# Editing an antibody Fv against prefoldin subunit alpha 1

The antibody Fv covered a broad surface of prefoldin subunit alpha 1 from Methanocaldococcus, spanning helices with mixed aliphatic and polar side chains, neighbouring strands and a short loop. All structures and binding changes came from a computational assessment of predicted interfaces, and none was measured.

Target sequence: MENMAEDLRQKAMALEIYNQQLQMIQSEITSIRALKSEIMNSIKTIENIKADEETLIPVGPGVFLKAKIVDDKALIGVKSDIYVEKSFNEVIEDLKKSVEDLDKAEKEGMKKAEELAKAITALRKELQTEIQKAQQAQDKKQ

Starting design: VH: QVQLVQSGAEVKKPGASVKVSCKASGYTSTRNLIHWVRQAPGQGLEWMGEIFLDEDLINYNEKFKSRVTMTRDTSTSTVYMELSSLRSEDTAVYYCARGIPYIAADLWGQGTTVTVSS VL: DIQMTQSPSSLSASVGDRVTITCRASQGIRRSLAWYQQKPGKAPKLLIYSASITFTGVPSRFSGSGSGTDFTFTISSLQPEDIATYYCQQDSSSPDTFGQGTKLEIK

In silico complex, binder last:
């Protein structure tokens, strides 16, 4: 009885921890996907720029400015407050590498989420079985 | 694959200078930003500045700007940090670390111990 | 300069405990925050970047959250190998600054 009660409590605590970890990983994956989407939009915008042609430059959610681009170079952030001037081709290559880095992070997060989901399913099933055994043992005493 | 290998330990007298090297071996990237960070014995981490491997761009912590010089040799993928007018409080482990855009410092050198004593 | 204030400065906990470390920036840094682990005699290792994204190979028990000025680092179930000093670091504005560190010990 006391060993079974302690075992049930330990498994319930582990289940709660795993669920918390899964929620955090799912939130992490959402953040990665959002950042990748923003980078992919930048790549697409730069790929479609032609010098001296009118183009739409995104400046936020649902807002664009009409502009004529007079240079074949852009400023790319290499740190939060540090920018480097590079050609459009160099910027596209750098951004593609950043997407690759984030793809790896996303795939790793999805793998962790899958493993946790399996562990949660197995532990929940085990806990349910042990609760039923404890209930049946209690009922027999009556 | 990418490693940051730093030069060996140094013992210096007050008033001298020290020059620490950090060689990036393996993968070469046009986006590698190298930070210099120091840690005095029993103390926390202190950022000294940063230098790009492939661009002529250097950003110093104002605290050290008058005494620190960062340089690079792109042919050997090596960056250098030179600290002059050494004082006893400059005794520390000096680290180089690589920064990648959207990711912080993901790769650190092994550290270089600099001891400043009479 | 943006000051990074960590709490607590030191912490002692048992294996299996949930550990929480906070970091507060003196001004808004959006999500430009990283968490590092440093074991004695070793260089720091990156655990969390962009406030909440775990670096390659980092175990699921490590997580980060927050934006703006208030950030949290959590170890959901402390393990013996997690004995280390933990640092937050901002790179939103030059110079980069680190928190003073949180030394984590196991009872």
């Amino acid at each position: 009885m006391e060993n079974m009660a302690e075992d049930l409590r330990q498994k319930a605590m582990a289940l709660e921890i795993y669920n918390q970890q899964l929620q955090m990983i799912q939130s992490e994956i959402t953040s990665i996907r959002a950042l990748k989407s923003e980078i992919m939009n930048s790549i697409k915008t730069i790929e479609n720029i032609k010098a001296d042609e009118e183009t739409l430059i995104p400046v936020g959610p649902g807002v664009f400015l009409k502009a004529k681009i007079v240079d074949d170079k852009a400023l790319i952030g290499v740190k939060s407050d540090i920018y480097v001037e590079k050609s459009f081709n160099e910027v596209i290559e750098d951004l593609k590498k950043s997407v690759e880095d984030l793809d790896k992070a996303e795939k790793e997060g999805m793998k962790k989420a899958e493993e946790l989901a399996k562990a949660i399913t197995a532990l929940r099933k085990e806990l349910q079985t042990e609760i039923q055994k404890a209930q049946q043992a209690q009922d027999k005493k009556q | 694959q990418v490693q940051l290998v730093q030069s060996g330990a140094e013992v210096k007298k007050p008033g001298a200078s020290v020059k620490v090297s950090c060689k990036a071996s393996g993968y070469t990237s046009t986006r590698n930003l190298i930070h210099w960070v120091r840690q005095a014995p029993g103390q926390g981490l202190e950022w000294m500045g940063e230098i790009f491997l492939d661009e002529d761009l250097i950003n110093y912590n104002e605290k050290f700007k008058s005494r620190v010089t960062m340089t690079r040799d792109t042919s050997t993928s090596t960056v250098y940090m030179e600290l002059s007018s050494l004082r006893s409080e400059d005794t520390a482990v000096y680290y180089c670390a690589r920064g990648i855009p959207y990711i912080a410092a993901d790769l650190w050198g092994q550290g270089t111990t600099v001891t400043v004593s009479s | 300069d943006i000051q990074m204030t960590q709490s607590p400065s030191s912490l002692s906990a048992s294996v299996g405990d949930r550990v929480t470390i906070t970091c507060r920036a003196s001004q808004g840094i959006r999500r430009s925050l990283a968490w590092y682990q440093q074991k004695p005699g070793k260089a720091p290792k990156l655990l969390i970047y962009s406030a909440s994204i775990t670096f390659t190979g980092v175990p699921s028990r490590f997580s980060g959250s927050g934006s703006g000025t208030d950030f949290t680092f959590t170890i959901s179930s402390l393990q013996p190998e997690d004995i280390a000093t933990y640092y937050c670091q901002q790179d939103s504005s030059s110079p980069d600054t680190f928190g003073q560190g949180t030394k984590l010990e196991i009872k």

Binder residues are marked HC (heavy chain) or LC (light chain), and unmarked residues belong to the target. Numbering is sequential along each chain and follows no antibody scheme. Each round was compared with the working design, the best one up to that point.

## HC p.Thr30Trp + LC p.Ser94Lys

Incorporating HC p.Thr30Trp + LC p.Ser94Lys was predicted to reduce affinity sharply. HC Thr30 in CDR-H1 had made no consistent contact, while LC Ser94 in CDR-L3 had formed a backbone hydrogen bond with target Asp81. The variant could not be placed reliably, so contacts could not explain the loss. Both edits were discarded.

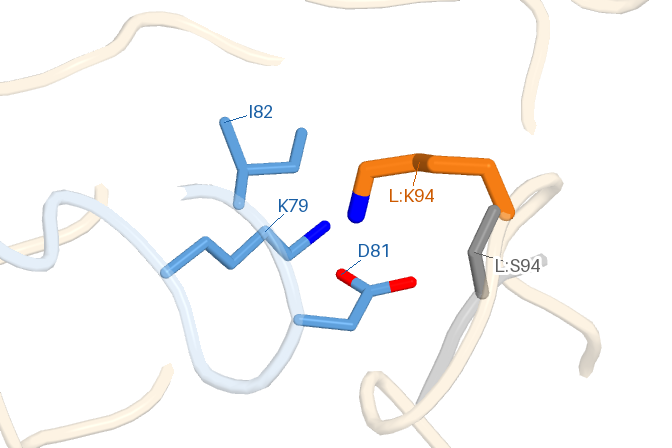
LC p.Ser94Lys is shown near Lys79, Asp81 and Ile82, with the old side chain gray, the new one orange and target residues blue. These views use one predicted model apiece and draw its polar contacts as dashes; a bond that most other predictions lack is treated as absent in the text.

## LC p.Ile53Leu + LC p.Asp96Tyr

The LC p.Ile53Leu + LC p.Asp96Tyr variant, modelled with the target, was seemingly a much weaker binder. In CDR-L2, LC residue 53 moved its packing from target Ile32 to Glu28. In CDR-L3, LC Tyr96 lay against Lys79 and Asp81 and hydrogen-bonded to the latter, but the aspartate's salt bridge to Lys79 was gone. A neutral ring may have been a poor substitute for that charge, although this round isolated neither edit. Neither was kept.

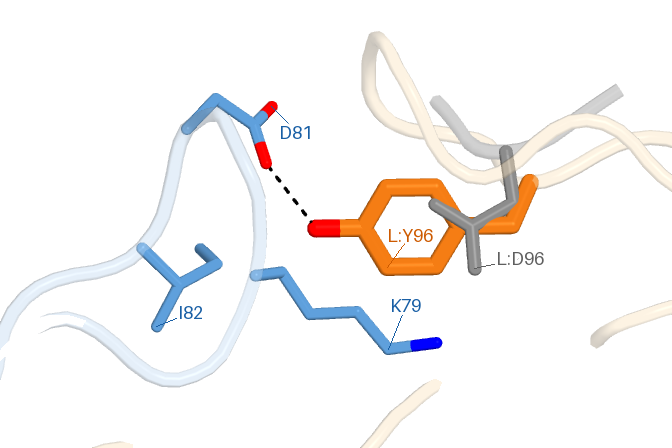
LC p.Asp96Tyr is shown with target Lys79, Asp81 and Ile82.

## HC p.Ile100Leu + HC p.Tyr102Lys

With HC p.Ile100Leu + HC p.Tyr102Lys, predicted binding suffered badly. In CDR-H3, HC Tyr102 had rested on target Leu35, Ile39 and Ser98, whereas the lysine only grazed Gly77. HC residue 100 lost its faint contact with Asp101. The Fv also shifted, taking LC Ile53 from Ile32 to Asp101 and Ala105. A charged side chain probably suited the aliphatic patch poorly, though either edit could have contributed. The pair was dropped.

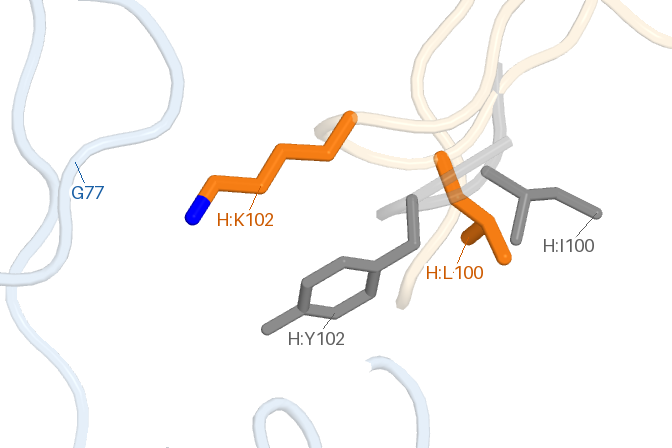
HC p.Ile100Leu + HC p.Tyr102Lys is shown near target Gly77, with the old binder overlaid on the new pose.

## HC p.Tyr102Trp

When it came to HC p.Tyr102Trp, modelled binding got worse. Tryptophan still covered target Leu35, Ile39 and Ser98 and added a hydrogen bond to Ser98. These contacts did not account for the decline, though the larger ring may have fitted less comfortably. Tyrosine stayed.

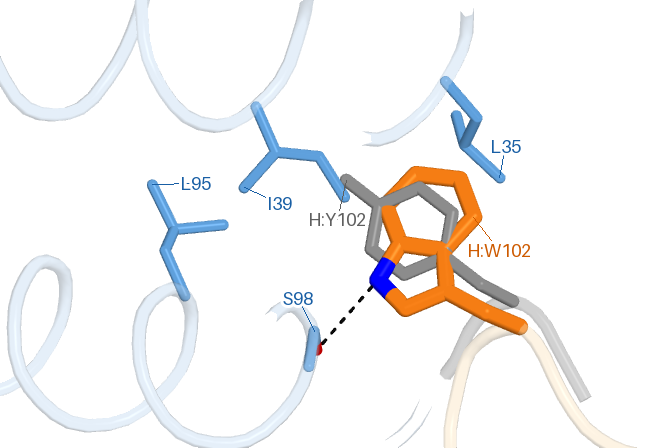
HC p.Tyr102Trp is shown with target Leu35, Ile39, Leu95 and Ser98.

## LC p.Ile53Lys

With LC p.Ile53Lys, computed binding went down steeply. The isoleucine had made a hydrophobic contact with target Ile32, and no dependable arrangement emerged for the variant. The cost of burying a charge against Ile32 was one possible reason. The edit was set aside.

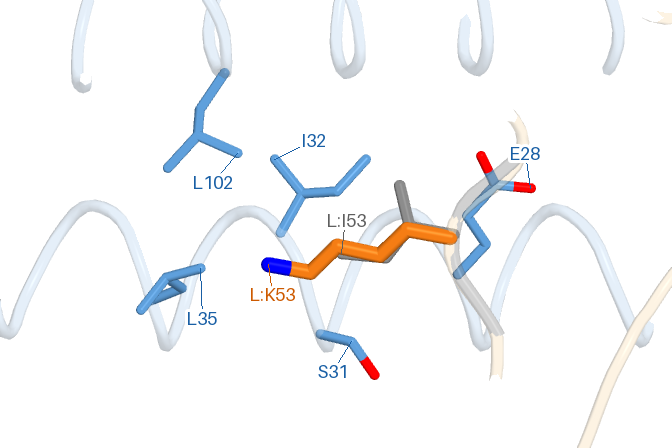
LC p.Ile53Lys is overlaid on the earlier pose beside target Glu28, Ser31, Ile32, Leu35 and Leu102.

## LC p.Thr54Ile + LC p.Ser93Phe

The modelled interface after LC p.Thr54Ile + LC p.Ser93Phe was plausibly about as stable as before. Lacking a hydroxyl, LC Ile54 in CDR-L2 lost the side-chain hydrogen bond to target Glu28 but retained the backbone bond and packing. LC Phe93 lay against Ser80 and Asp81, a loop the serine had scarcely reached. Elsewhere, HC Arg31 gained a salt bridge to Asp101, and LC Thr56 a hydrogen bond to Glu108. Gains and losses may have cancelled, and the starting design remained the working design.

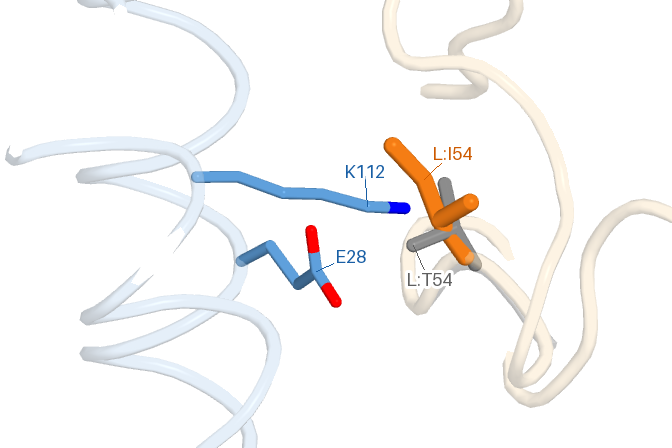
LC p.Thr54Ile is shown with target Glu28 and Lys112.

## LC p.Asp91Asn

Incorporating LC p.Asp91Asn was predicted to boost affinity. The CDR-L3 aspartate had pressed against target Lys79 and made a backbone hydrogen bond with Ser80, while asparagine only brushed Lys79. LC Ser94 exchanged its bond to Asp81 for contact with Lys79. The contacts offered no clear explanation, but removing a charge may have eased repulsion among the acidic groups around that lysine. The edit entered the working design.

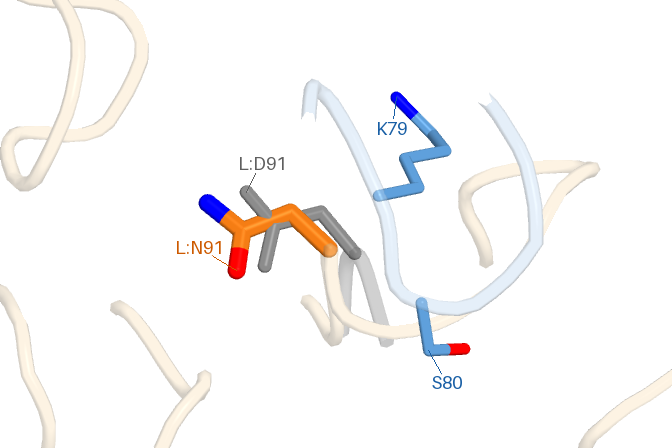
LC p.Asp91Asn is shown with target Lys79 and Ser80.

## HC p.Arg31Leu

The HC p.Arg31Leu variant, modelled in complex, appeared to be a far weaker binder. The CDR-H1 arginine had leaned on target Asp94. Leucine kept that contact, added a backbone hydrogen bond there and reached Ile76 and Lys86. However, packing was lost between HC Tyr102 and Ser98, HC Ile103 and Asp101, and LC Thr54 and Glu28. Those losses, or removal of a positive charge beside an acidic stretch of helix, may have outweighed the gains. Arginine was retained.

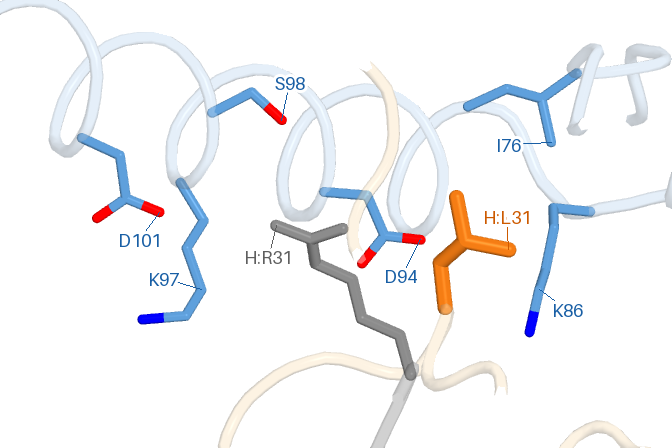
HC p.Arg31Leu is shown with target Ile76, Lys86, Asp94, Lys97, Ser98 and Asp101.

## HC p.Glu55Asn + LC p.Ser94Phe

In the case of HC p.Glu55Asn + LC p.Ser94Phe, predicted binding suffered. HC Glu55 in CDR-H2 had lain across target strand residues Val84 and Lys86, whereas the shorter asparagine hardly reached Val84. HC Asp54 gained a salt bridge to Lys86. LC Phe94 left Lys79, made a backbone hydrogen bond with Asp81 and contacted Ile82, which HC Asn59 no longer did. Poorer coverage of the strands was a possible cause, attributable to neither edit alone. Both were discarded.

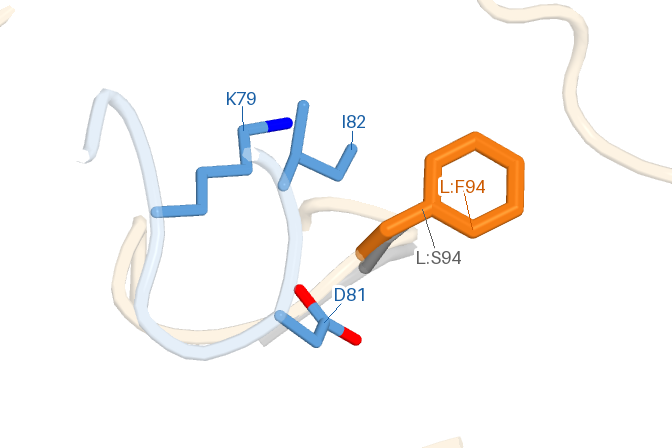
LC p.Ser94Phe is shown with target Lys79, Asp81 and Ile82.

## HC p.Tyr102Phe + LC p.Asp96Lys

As for HC p.Tyr102Phe + LC p.Asp96Lys, computed binding got much worse. The edits removed a hydroxyl from the ring on target Leu35, Ile39 and Ser98 and reversed the charge facing Lys79. Repulsion between lysines was a reasonable suspicion, but the variant's placement was uncertain and phenylalanine was not tested alone. The working design was unchanged.

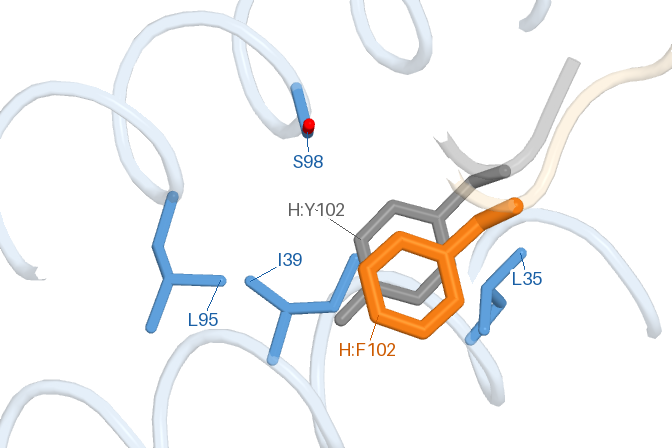
HC p.Tyr102Phe is shown with target Leu35, Ile39, Leu95 and Ser98.

## LC p.Ser52Phe + LC p.Ser92Ala

With LC p.Ser52Phe + LC p.Ser92Ala, predicted binding went down. LC Phe52 in CDR-L2 settled against target Glu28 and Ser31, which serine had only skimmed. LC Ala92 kept the backbone-to-backbone hydrogen bond with Ser80 but lost serine's additional bond there. Although HC Arg31 gained a hydrogen bond to Ser98, HC Phe52 came away from Val84, and HC Tyr102 from Ile39 and Ser98. The new packing may thus have come at the heavy chain's expense. Neither edit was kept.

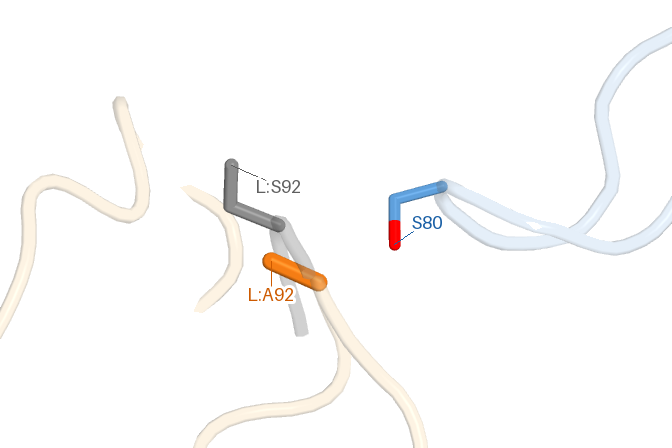
LC p.Ser92Ala is shown with target Ser80.

## LC p.Ser50Asn + LC p.Phe55Tyr

The modelled interface after LC p.Ser50Asn + LC p.Phe55Tyr was plausibly more stable. Neither CDR-L2 position had made lasting contact before. Afterwards, LC Asn50 lightly touched target Leu35, and LC Tyr55 still had no regular target partner. Elsewhere, HC Glu55 gained a salt bridge to Lys86, and LC Thr54 a hydrogen bond to Lys112. The benefit therefore seemed indirect and could not be assigned to either edit. Both joined the working design.

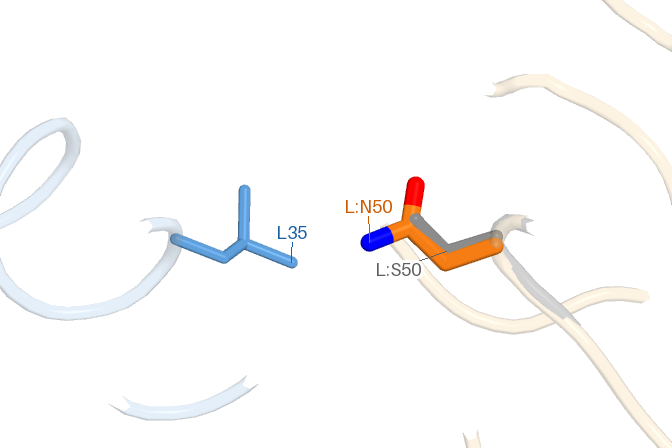
LC p.Ser50Asn is shown with target Leu35.

## LC p.Asp96Tyr

Incorporating LC p.Asp96Tyr alone was predicted to reduce affinity greatly. The salt bridge to target Lys79 gave way to glancing contacts with Lys79, Ser80 and Asp81. The bridges from HC Glu50 to Lys79 and from HC Glu55 to Lys86 also disappeared. This suggested that the aspartate helped anchor a wider charge network, consistent with the earlier rounds that replaced it. It was retained.

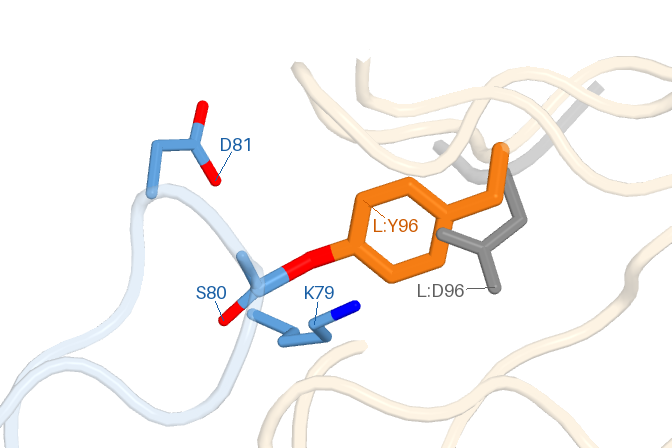
LC p.Asp96Tyr is shown with target Lys79, Ser80 and Asp81.

## LC p.Ser52Phe

The LC p.Ser52Phe variant, modelled with the target, was seemingly a weaker binder. In the working design, LC Ser52 now hydrogen-bonded to target Ser31. Phenylalanine replaced that bond with packing, and LC Ser94 lost contact with Lys79. Together with the earlier paired edit, this suggested that a small polar residue suited the site better than a bulky ring. Serine stayed.

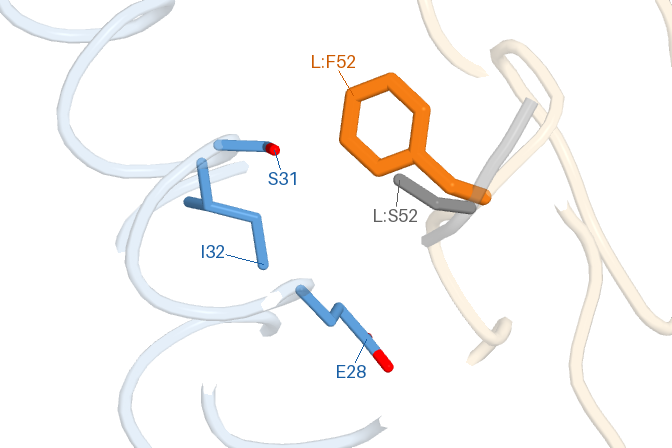
LC p.Ser52Phe is shown with target Glu28, Ser31 and Ile32.

## HC p.Arg31Tyr + LC p.Ile53Asp

With HC p.Arg31Tyr + LC p.Ile53Asp, predicted binding suffered heavily. The edits removed the positive side chain beside target Asp94 and put a carboxylate at the position facing hydrophobic Ile32. Either could have been harmful, given earlier results at these positions, but no trustworthy complex was obtained to show how. The pair was dropped.

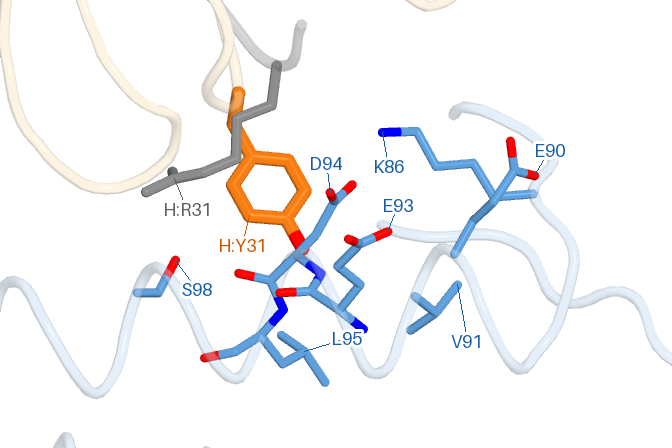
HC p.Arg31Tyr is overlaid on the earlier pose beside target Lys86, Glu90, Val91, Glu93, Asp94, Leu95 and Ser98.

## The resulting design and the target's preferences

The best design overall carried LC p.Ser50Asn + LC p.Phe55Tyr + LC p.Asp91Asn. It was predicted to bind far better than the starting design, and its interface was modelled with confidence.

Final design: VH: QVQLVQSGAEVKKPGASVKVSCKASGYTSTRNLIHWVRQAPGQGLEWMGEIFLDEDLINYNEKFKSRVTMTRDTSTSTVYMELSSLRSEDTAVYYCARGIPYIAADLWGQGTTVTVSS VL: DIQMTQSPSSLSASVGDRVTITCRASQGIRRSLAWYQQKPGKAPKLLIYNASITYTGVPSRFSGSGSGTDFTFTISSLQPEDIATYYCQQNSSSPDTFGQGTKLEIK

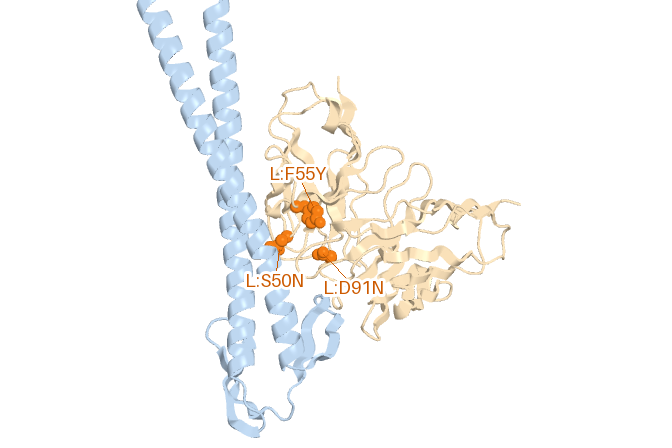
The whole final complex is shown with the target pale blue, the binder pale orange and side chains that differ from the start as orange spheres.

The predictions favored acidic partners for the target's strand lysines: LC Asp96 and HC Glu50 for Lys79, and HC Glu55 for Lys86. At nearby LC position 91, however, they preferred neutral asparagine. On the helices, they favored tyrosine at HC 102 against Leu35 and Ile39, arginine at HC 31 beside Asp94, hydrophobic isoleucine at LC 53 against Ile32, and a small hydrogen-bonding serine at LC 52 beside Ser31. LC Asn50 and LC Tyr55 were favored as a pair despite little direct contact. LC framework contacts along the helices were also part of the interface but were never edited.

The predictions argued against replacing LC Asp96 or HC Arg31, placing charge against the aliphatic patches, or adding bulk at HC 102 or LC 52. They favored keeping these contacts and making conservative polar edits beside them.